# Mutating a minibinder against a TIGR04076 family protein

The target is a TIGR04076 family protein from a Candidatus Bathyarchaeota archaeon, and the binder is a 78-residue minibinder.

Target sequence: MQQLKIRLIARVTGVKGFCRAGHKVGDEFDVSLYEDGVWSTEDRKSTRAPNMCCHLYYALFPYITVLQYNGALPWLKDKDVFHMNCPDPENCVSVEIRRIRA

Starting design: QSAAERVFQLFYQSVYLLLKAGVSPENVQDFIEDFLGNLGIDVPVTPEMVKRLREDPNAFREFMREMRPKIIEAMENN

Co-folded model of the target and the binder:
Amino acid sequence: MQQLKIRLIARVTGVKGFCRAGHKVGDEFDVSLYEDGVWSTEDRKSTRAPNMCCHLYYALFPYITVLQYNGALPWLKDKDVFHMNCPDPENCVSVEIRRIRA
Amino acid sequence: QSAAERVFQLFYQSVYLLLKAGVSPENVQDFIEDFLGNLGIDVPVTPEMVKRLREDPNAFREFMREMRPKIIEAMENN
């Protein structure tokens, strides 16, 4: 089956208190699971989200998956924009993931 | 909790959410095959199987029970 041409860009929208990973408002990460029909496996951390906190990425992964595979999270006002405040008290970061269809 | 168990939990949570979010059976199949294929696991998944996983909680639990040891073994043997 031909993969959809979907890119996912995460942007830090808020930092409350201390962020161990050093994330700053405006930082962006490509969190797409695949590119040009190729699943990103060995290079995912180095290629798409090289500096994202692993706890944040782990929390985001199921939602990234739904977005990447053309799903709809029903509570979203804009189906292509996902917001999450990280619940980890040691990583108080807010992110926005935007789904870009090409 | 081991890295292998964390990988299984990512699989579990992702498939669960894909099913709840109404993702097409074909796209859920693609995710499962992509995720497991990257671990060297060849499990035949069809859109009909995905429809069963969505509709029958027992089918979903049985599938995950079958996948857990495969994922753990793939992570610990590689």

Every structure and every change in binding described here is predicted, not measured.

The starting design meets the target with two helices. On helix 1, binder L10 lies against target Y58 and F61, while binder S14, L17, L18 and A21 together cover target P62, Y63, T65 and V66. On helix 2, binder F31 rests on target F61, T65 and Y69, and binder F35 also reaches F61. Binder N27, D30 and D34 gather around target Y69, with N27 hydrogen-bonding to its backbone. All mutations are in the binder.

## 1. Q13→K/L18→M

Q13 only grazes target P62, while L18 sits on target T65 and V66. The variant scores above the starting design, and both mutations are kept.

K13 lies along target P62 and Y63 and hydrogen-bonds to Y63, and M18 extends to target Y69. Elsewhere, binder R6 gains a backbone hydrogen bond with target Y58, though binder L17 and A21 leave target V66 and binder D34 loses its hydrogen bond to Y69. Longer, flexible side chains may reach this surface better, but neither mutation can be credited alone.

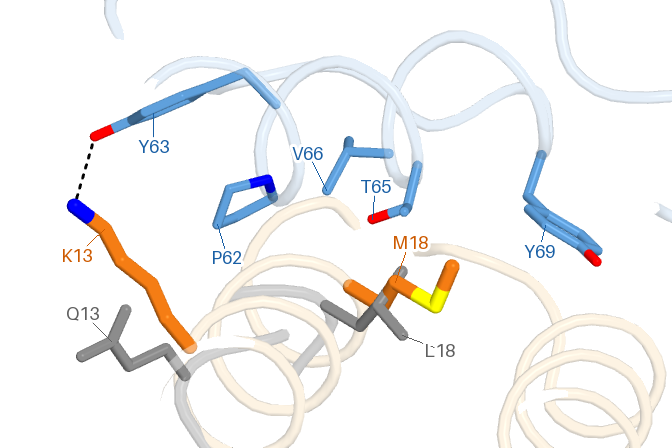
Q13→K and L18→M near target P62, Y63, T65, V66 and Y69, with old side chains gray, new ones orange and target residues blue. Only one of the repeated predictions is pictured each time, with dashes for its possible hydrogen bonds; a bond that most other predictions lack is treated as absent in the text.

## 2. L17→I/F31→D

L17 contacts target P62 and Y63, and F31 sits among target W39, F61, T65 and Y69. This pair scores far below the best design so far and is dropped.

No reliable placement emerges for the binder. Aspartate would put a charge where a phenyl ring meets a largely aromatic patch, which is probably costly, although isoleucine may contribute too.

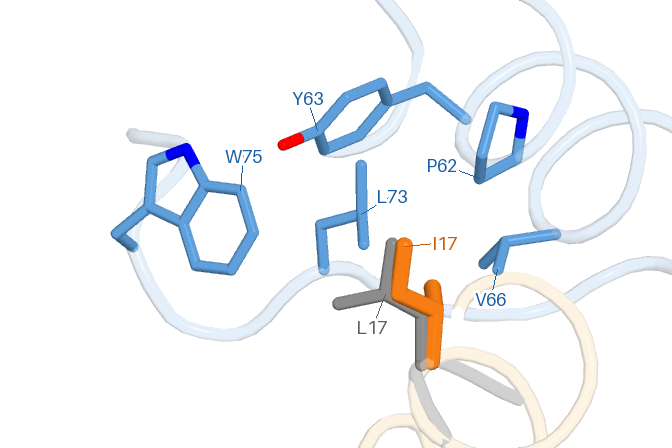
L17→I, laid onto the earlier design's pose, beside target P62, Y63, V66, L73 and W75.

## 3. L17→T/F31→Y

The same positions change: L17, against target P62 and Y63, and F31, against target W39, F61, T65 and Y69. The result scores far below the best design so far, which stands.

The binding mode is uncertain. Threonine shortens a nonpolar contact, and tyrosine adds a hydroxyl that may find no partner. Either could be responsible.

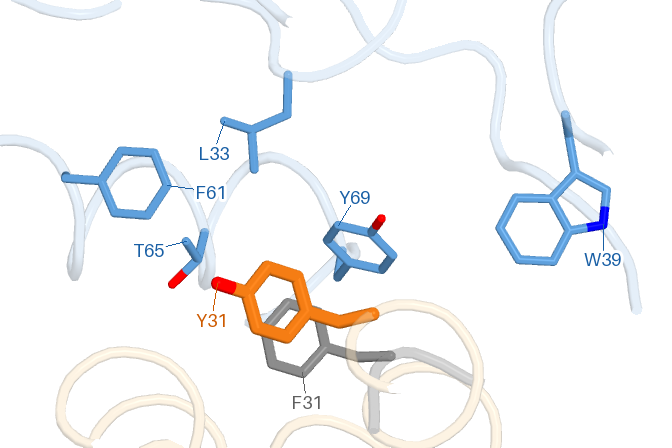
F31→Y among target L33, W39, F61, T65 and Y69.

## 4. D34→R

D34, on helix 2, now makes only glancing contact with target G37, V38 and Y69. Arginine scores above the best design so far and is carried forward.

R34 hydrogen-bonds to the backbone of target G37 and leans on target W39, while binder D30 gains a hydrogen bond to target Y69. Arginine's reach and hydrogen-bond donors likely suit this edge of the site better than a short carboxylate does.

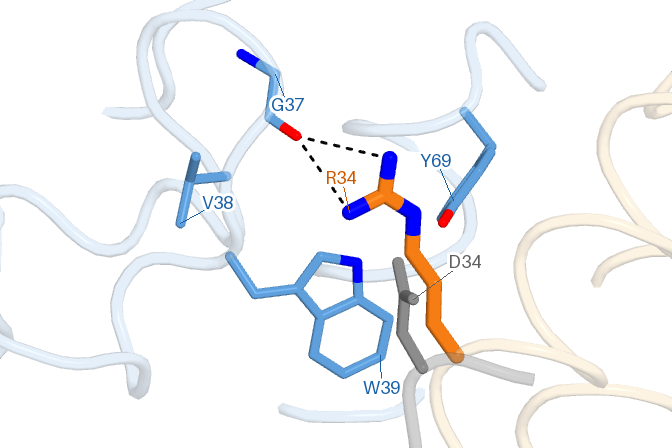
D34→R beside target G37, V38, W39 and Y69.

## 5. L10→H

L10, on helix 1, rests against the aromatic target residues Y58 and F61. With histidine there, the variant scores far below the best design so far, so leucine stays.

The binder cannot be placed with confidence. This single mutation shows that position 10 is sensitive, plausibly because a polar, flat imidazole is a poor substitute for leucine on a hydrophobic patch.

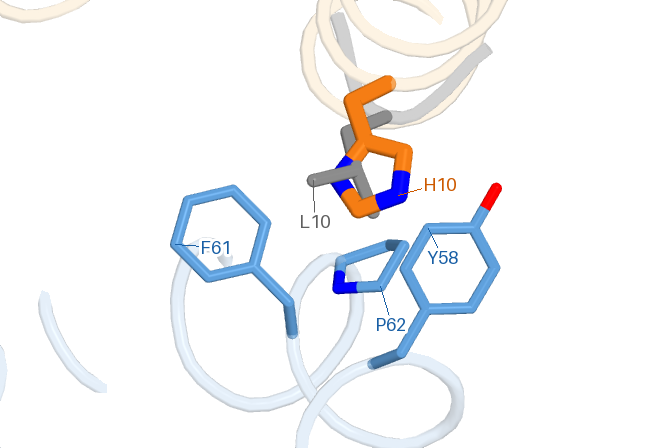
L10→H next to target Y58, F61 and P62.

## 6. L17→K

L17 covers target P62 and Y63 from further along helix 1. The lysine variant scores far below the best design so far and is set aside.

Its pose is too uncertain to give contacts. The likely cost is partly burying a charged amine on a surface that leucine covers with hydrocarbon.

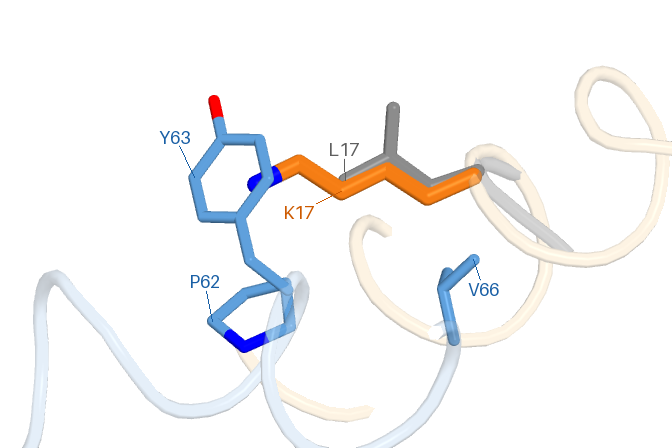
L17→K, superimposed on the earlier design's pose, with target P62, Y63 and V66.

## 7. Q9→R

Q9, on helix 1, just brushes target Y58. The variant scores about level with the best design so far, and glutamine is retained.

R9 is equally marginal against Y58. The position seems too peripheral for the added length and charge to matter.

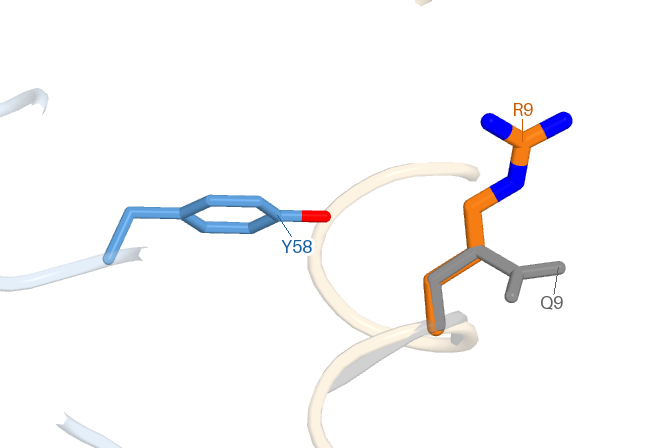
Q9→R near target Y58.

## 8. L17→I/A21→H/F31→Y

L17 touches target P62 and Y63, and F31 the patch around target F61. A21 nestles against target loop residues G71, A72 and L73, with a backbone-to-backbone hydrogen bond to A72. Together the mutations score far below the best design so far, and none is kept.

There is no dependable model of the complex. Histidine may crowd the loop, but the other two mutations have already appeared in low-scoring variants, so the cause stays open.

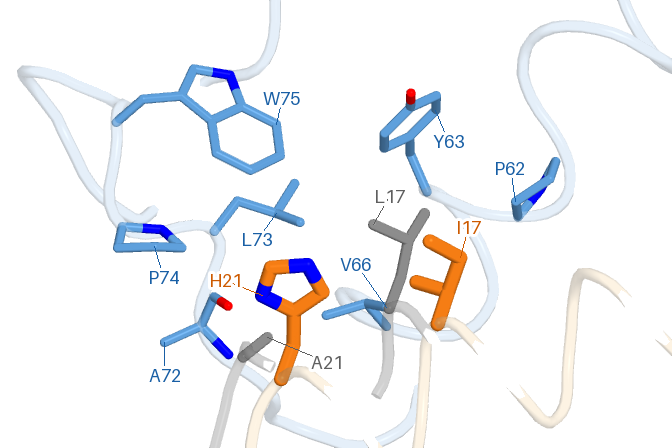
A21→H and L17→I with target P62, Y63, V66 and A72 through W75.

## 9. S14→E/A21→L/N38→Q

S14 sits on target P62 and T65, A21 meets the target loop at A72, and N38 skims target W39 and E42. The combination is discarded, scoring far below the best design so far.

The prediction settles on no clear pose. Two small residues in close contact become larger, one of them charged, so crowding is a reasonable guess.

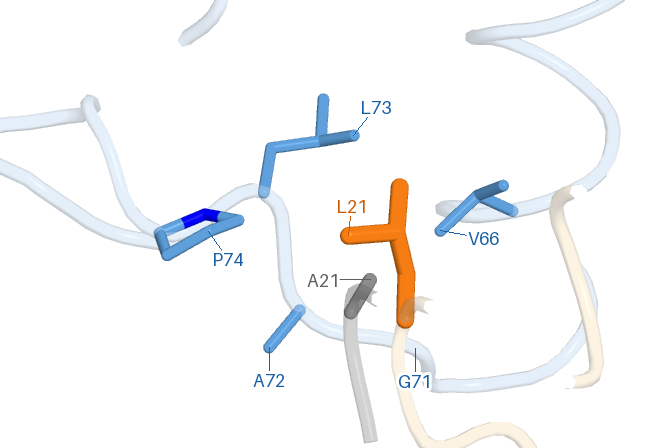
A21→L facing target V66, G71, A72, L73 and P74.

## 10. L17→I/A21→L

L17 lies on target P62 and Y63, and A21, a helical turn away, on target G71, A72 and L73. This variant scores far below the best design so far and is not taken forward.

The binder's position is unresolved even with F31 intact. Both replacements are hydrophobic, which suggests a problem of shape: isoleucine branches closer to the backbone than leucine, and leucine needs more room than alanine.

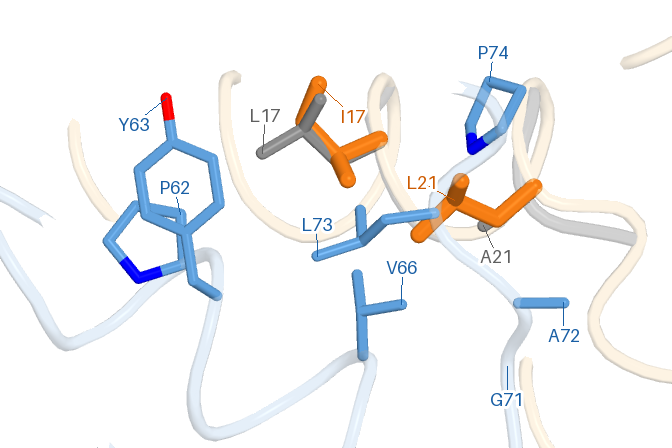
L17→I and A21→L, laid onto the earlier design's pose, near target P62, Y63, V66 and G71 through P74.

## 11. K13→R/M18→L/R34→D

K13 contacts target P62, M18 spans target T65, V66 and Y69, and R34 engages target G37 and W39. Positions 18 and 34 return to their starting residues. The variant scores below the best design so far, which is unchanged.

R13 still meets P62, but L18 falls short of Y69, and D34 trades the G37 hydrogen bond for one to Y69. Binder L17 and A21 regain target V66, while the backbone hydrogen bonds with target Y58 and A72 disappear. Undoing earlier gains probably explains the drop, though R13 may play a part.

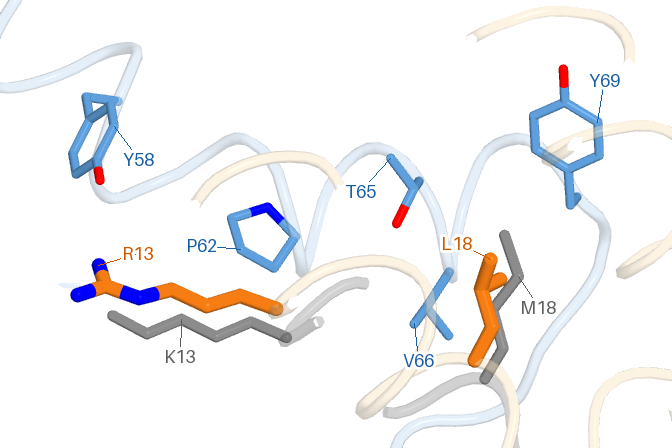
K13→R and M18→L alongside target Y58, P62, T65, V66 and Y69.

## 12. S14→T/K20→L/D30→S

S14 touches target P62 and T65, K20 has no consistent partner, and D30 hydrogen-bonds to target Y69. Scoring above the best design so far, this variant replaces it, with all three mutations kept.

T14 holds the same contacts, L20 reaches target P74, and S30 only grazes Y69. Binder M18 loses target V66, and binder F35 loses target F61. Leucine against proline and threonine's extra methyl may add enough nonpolar contact to outweigh these losses, but their separate effects are unknown.

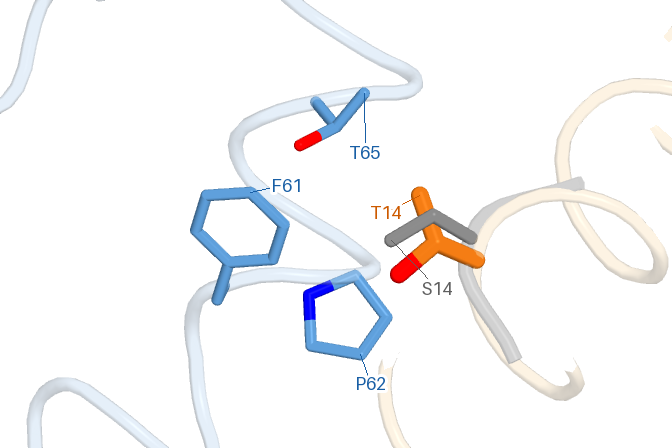
S14→T beside target F61, P62 and T65.

## 13. V23→F/N27→V

V23, in the loop between the binder helices, and N27 both touch target Y69, with N27 hydrogen-bonded to its backbone. The pair scores far below the best design so far and is left behind.

No trustworthy pose is available. Valine's side chain cannot make asparagine's hydrogen bond, and phenylalanine may be too large for this corner.

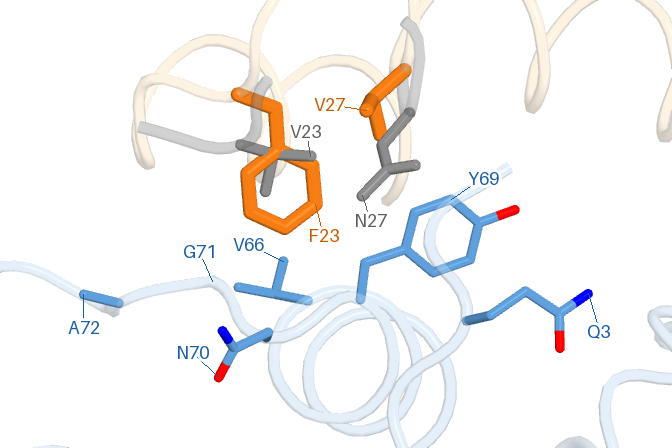
V23→F and N27→V around target V66, Y69, N70, G71 and A72.

## 14. V23→I/F31→M/R34→A

V23 contacts target Y69, F31 covers target F61, T65 and Y69, and R34 now lies against target D36. These mutations score far below the best design so far and are not adopted.

I23 adds contact with target V66 and G71, but M31 hardly reaches T65 and Y69, and A34 has no lasting contact. Binder N27 also loses its hydrogen bond to Y69, and binder A21 leaves target L73. Helix 2 appears to lose its hold without the ring and the arginine.

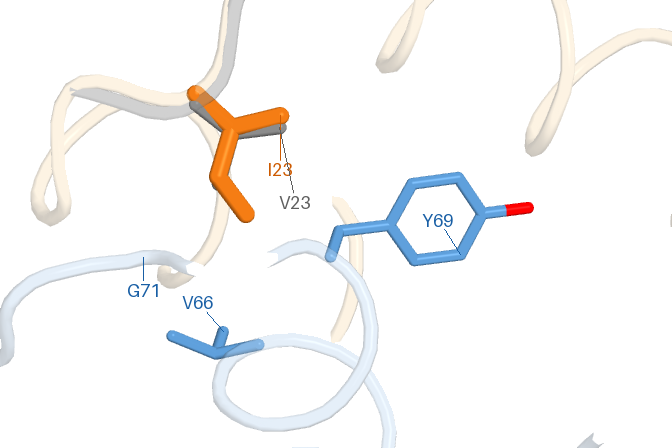
V23→I next to target V66, Y69 and G71.

## 15. L10→G/S30→G/R34→N

L10 sits on target Y58, F61 and P62, S30 brushes target Y69, and R34 meets target D36. The variant scores far below the best design so far, so all three residues stay.

The model gives no firm placement. Glycine removes the leucine contact, and a glycine in each helix may destabilize the fold. Losing arginine's reach could add to the cost.

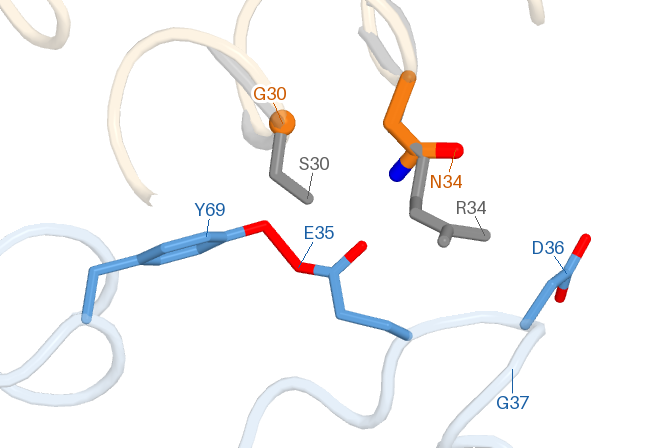
S30→G and R34→N, overlaid on the earlier design's pose, with target E35, D36, G37 and Y69.

## 16. L10→I/L17→H/F31→V

L10 contacts target Y58, F61 and P62, L17 contacts target Y63, and F31 contacts target F61, T65 and Y69. This set scores far below the best design so far and is rejected.

New contacts cannot be assigned reliably. Three hydrophobic contacts change in shape, polarity or size at once, and the β-branched isoleucine and valine may also suit the helices less well.

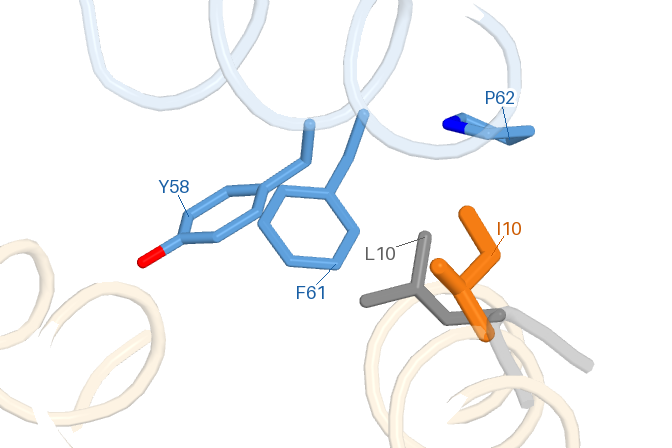
L10→I against target Y58, F61 and P62.

## The final design

Variant 12 is the best overall. It carries Q13→K/S14→T/L18→M/K20→L/D30→S/D34→R, scores far above the starting design and has a confidently predicted interface.

Final sequence: QSAAERVFQLFYKTVYLMLLAGVSPENVQSFIERFLGNLGIDVPVTPEMVKRLREDPNAFREFMREMRPKIIEAMENN

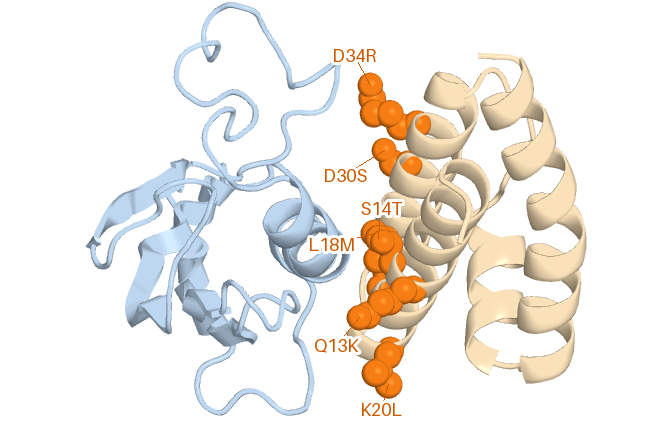
The whole final complex, with the target pale blue, the binder pale orange and side chains that differ from the start as orange spheres.

## What this target wants

The predictions favor a closely fitted hydrophobic face over the target's helical stretch from Y58 to Y69. Binder L10 covers target Y58, F61 and P62, binder L17 meets target Y63, and binder F31 lies on target F61, T65 and Y69. Single mutations support both leucines, whereas the case for phenylalanine rests on combined ones.

Small binder residues appear to suit the close approaches: threonine at 14, and alanine at 21 beside target A72. Binder V23 and N27 flank target Y69, with asparagine supplying a hydrogen bond to its backbone. Around this core, the predictions favor longer side chains. Arginine at 34, near target D36, helps on its own, while lysine at 13, methionine at 18 and leucine at 20 belong to favorable combinations.

The changes to avoid, by these predictions, are polar or charged residues at binder positions 10 and 17 and, less certainly, bulk at 21, glycine in the helices and replacement of F31 or N27. Even conservative swaps such as L17→I and F31→Y appear only in variants with much poorer predicted binding.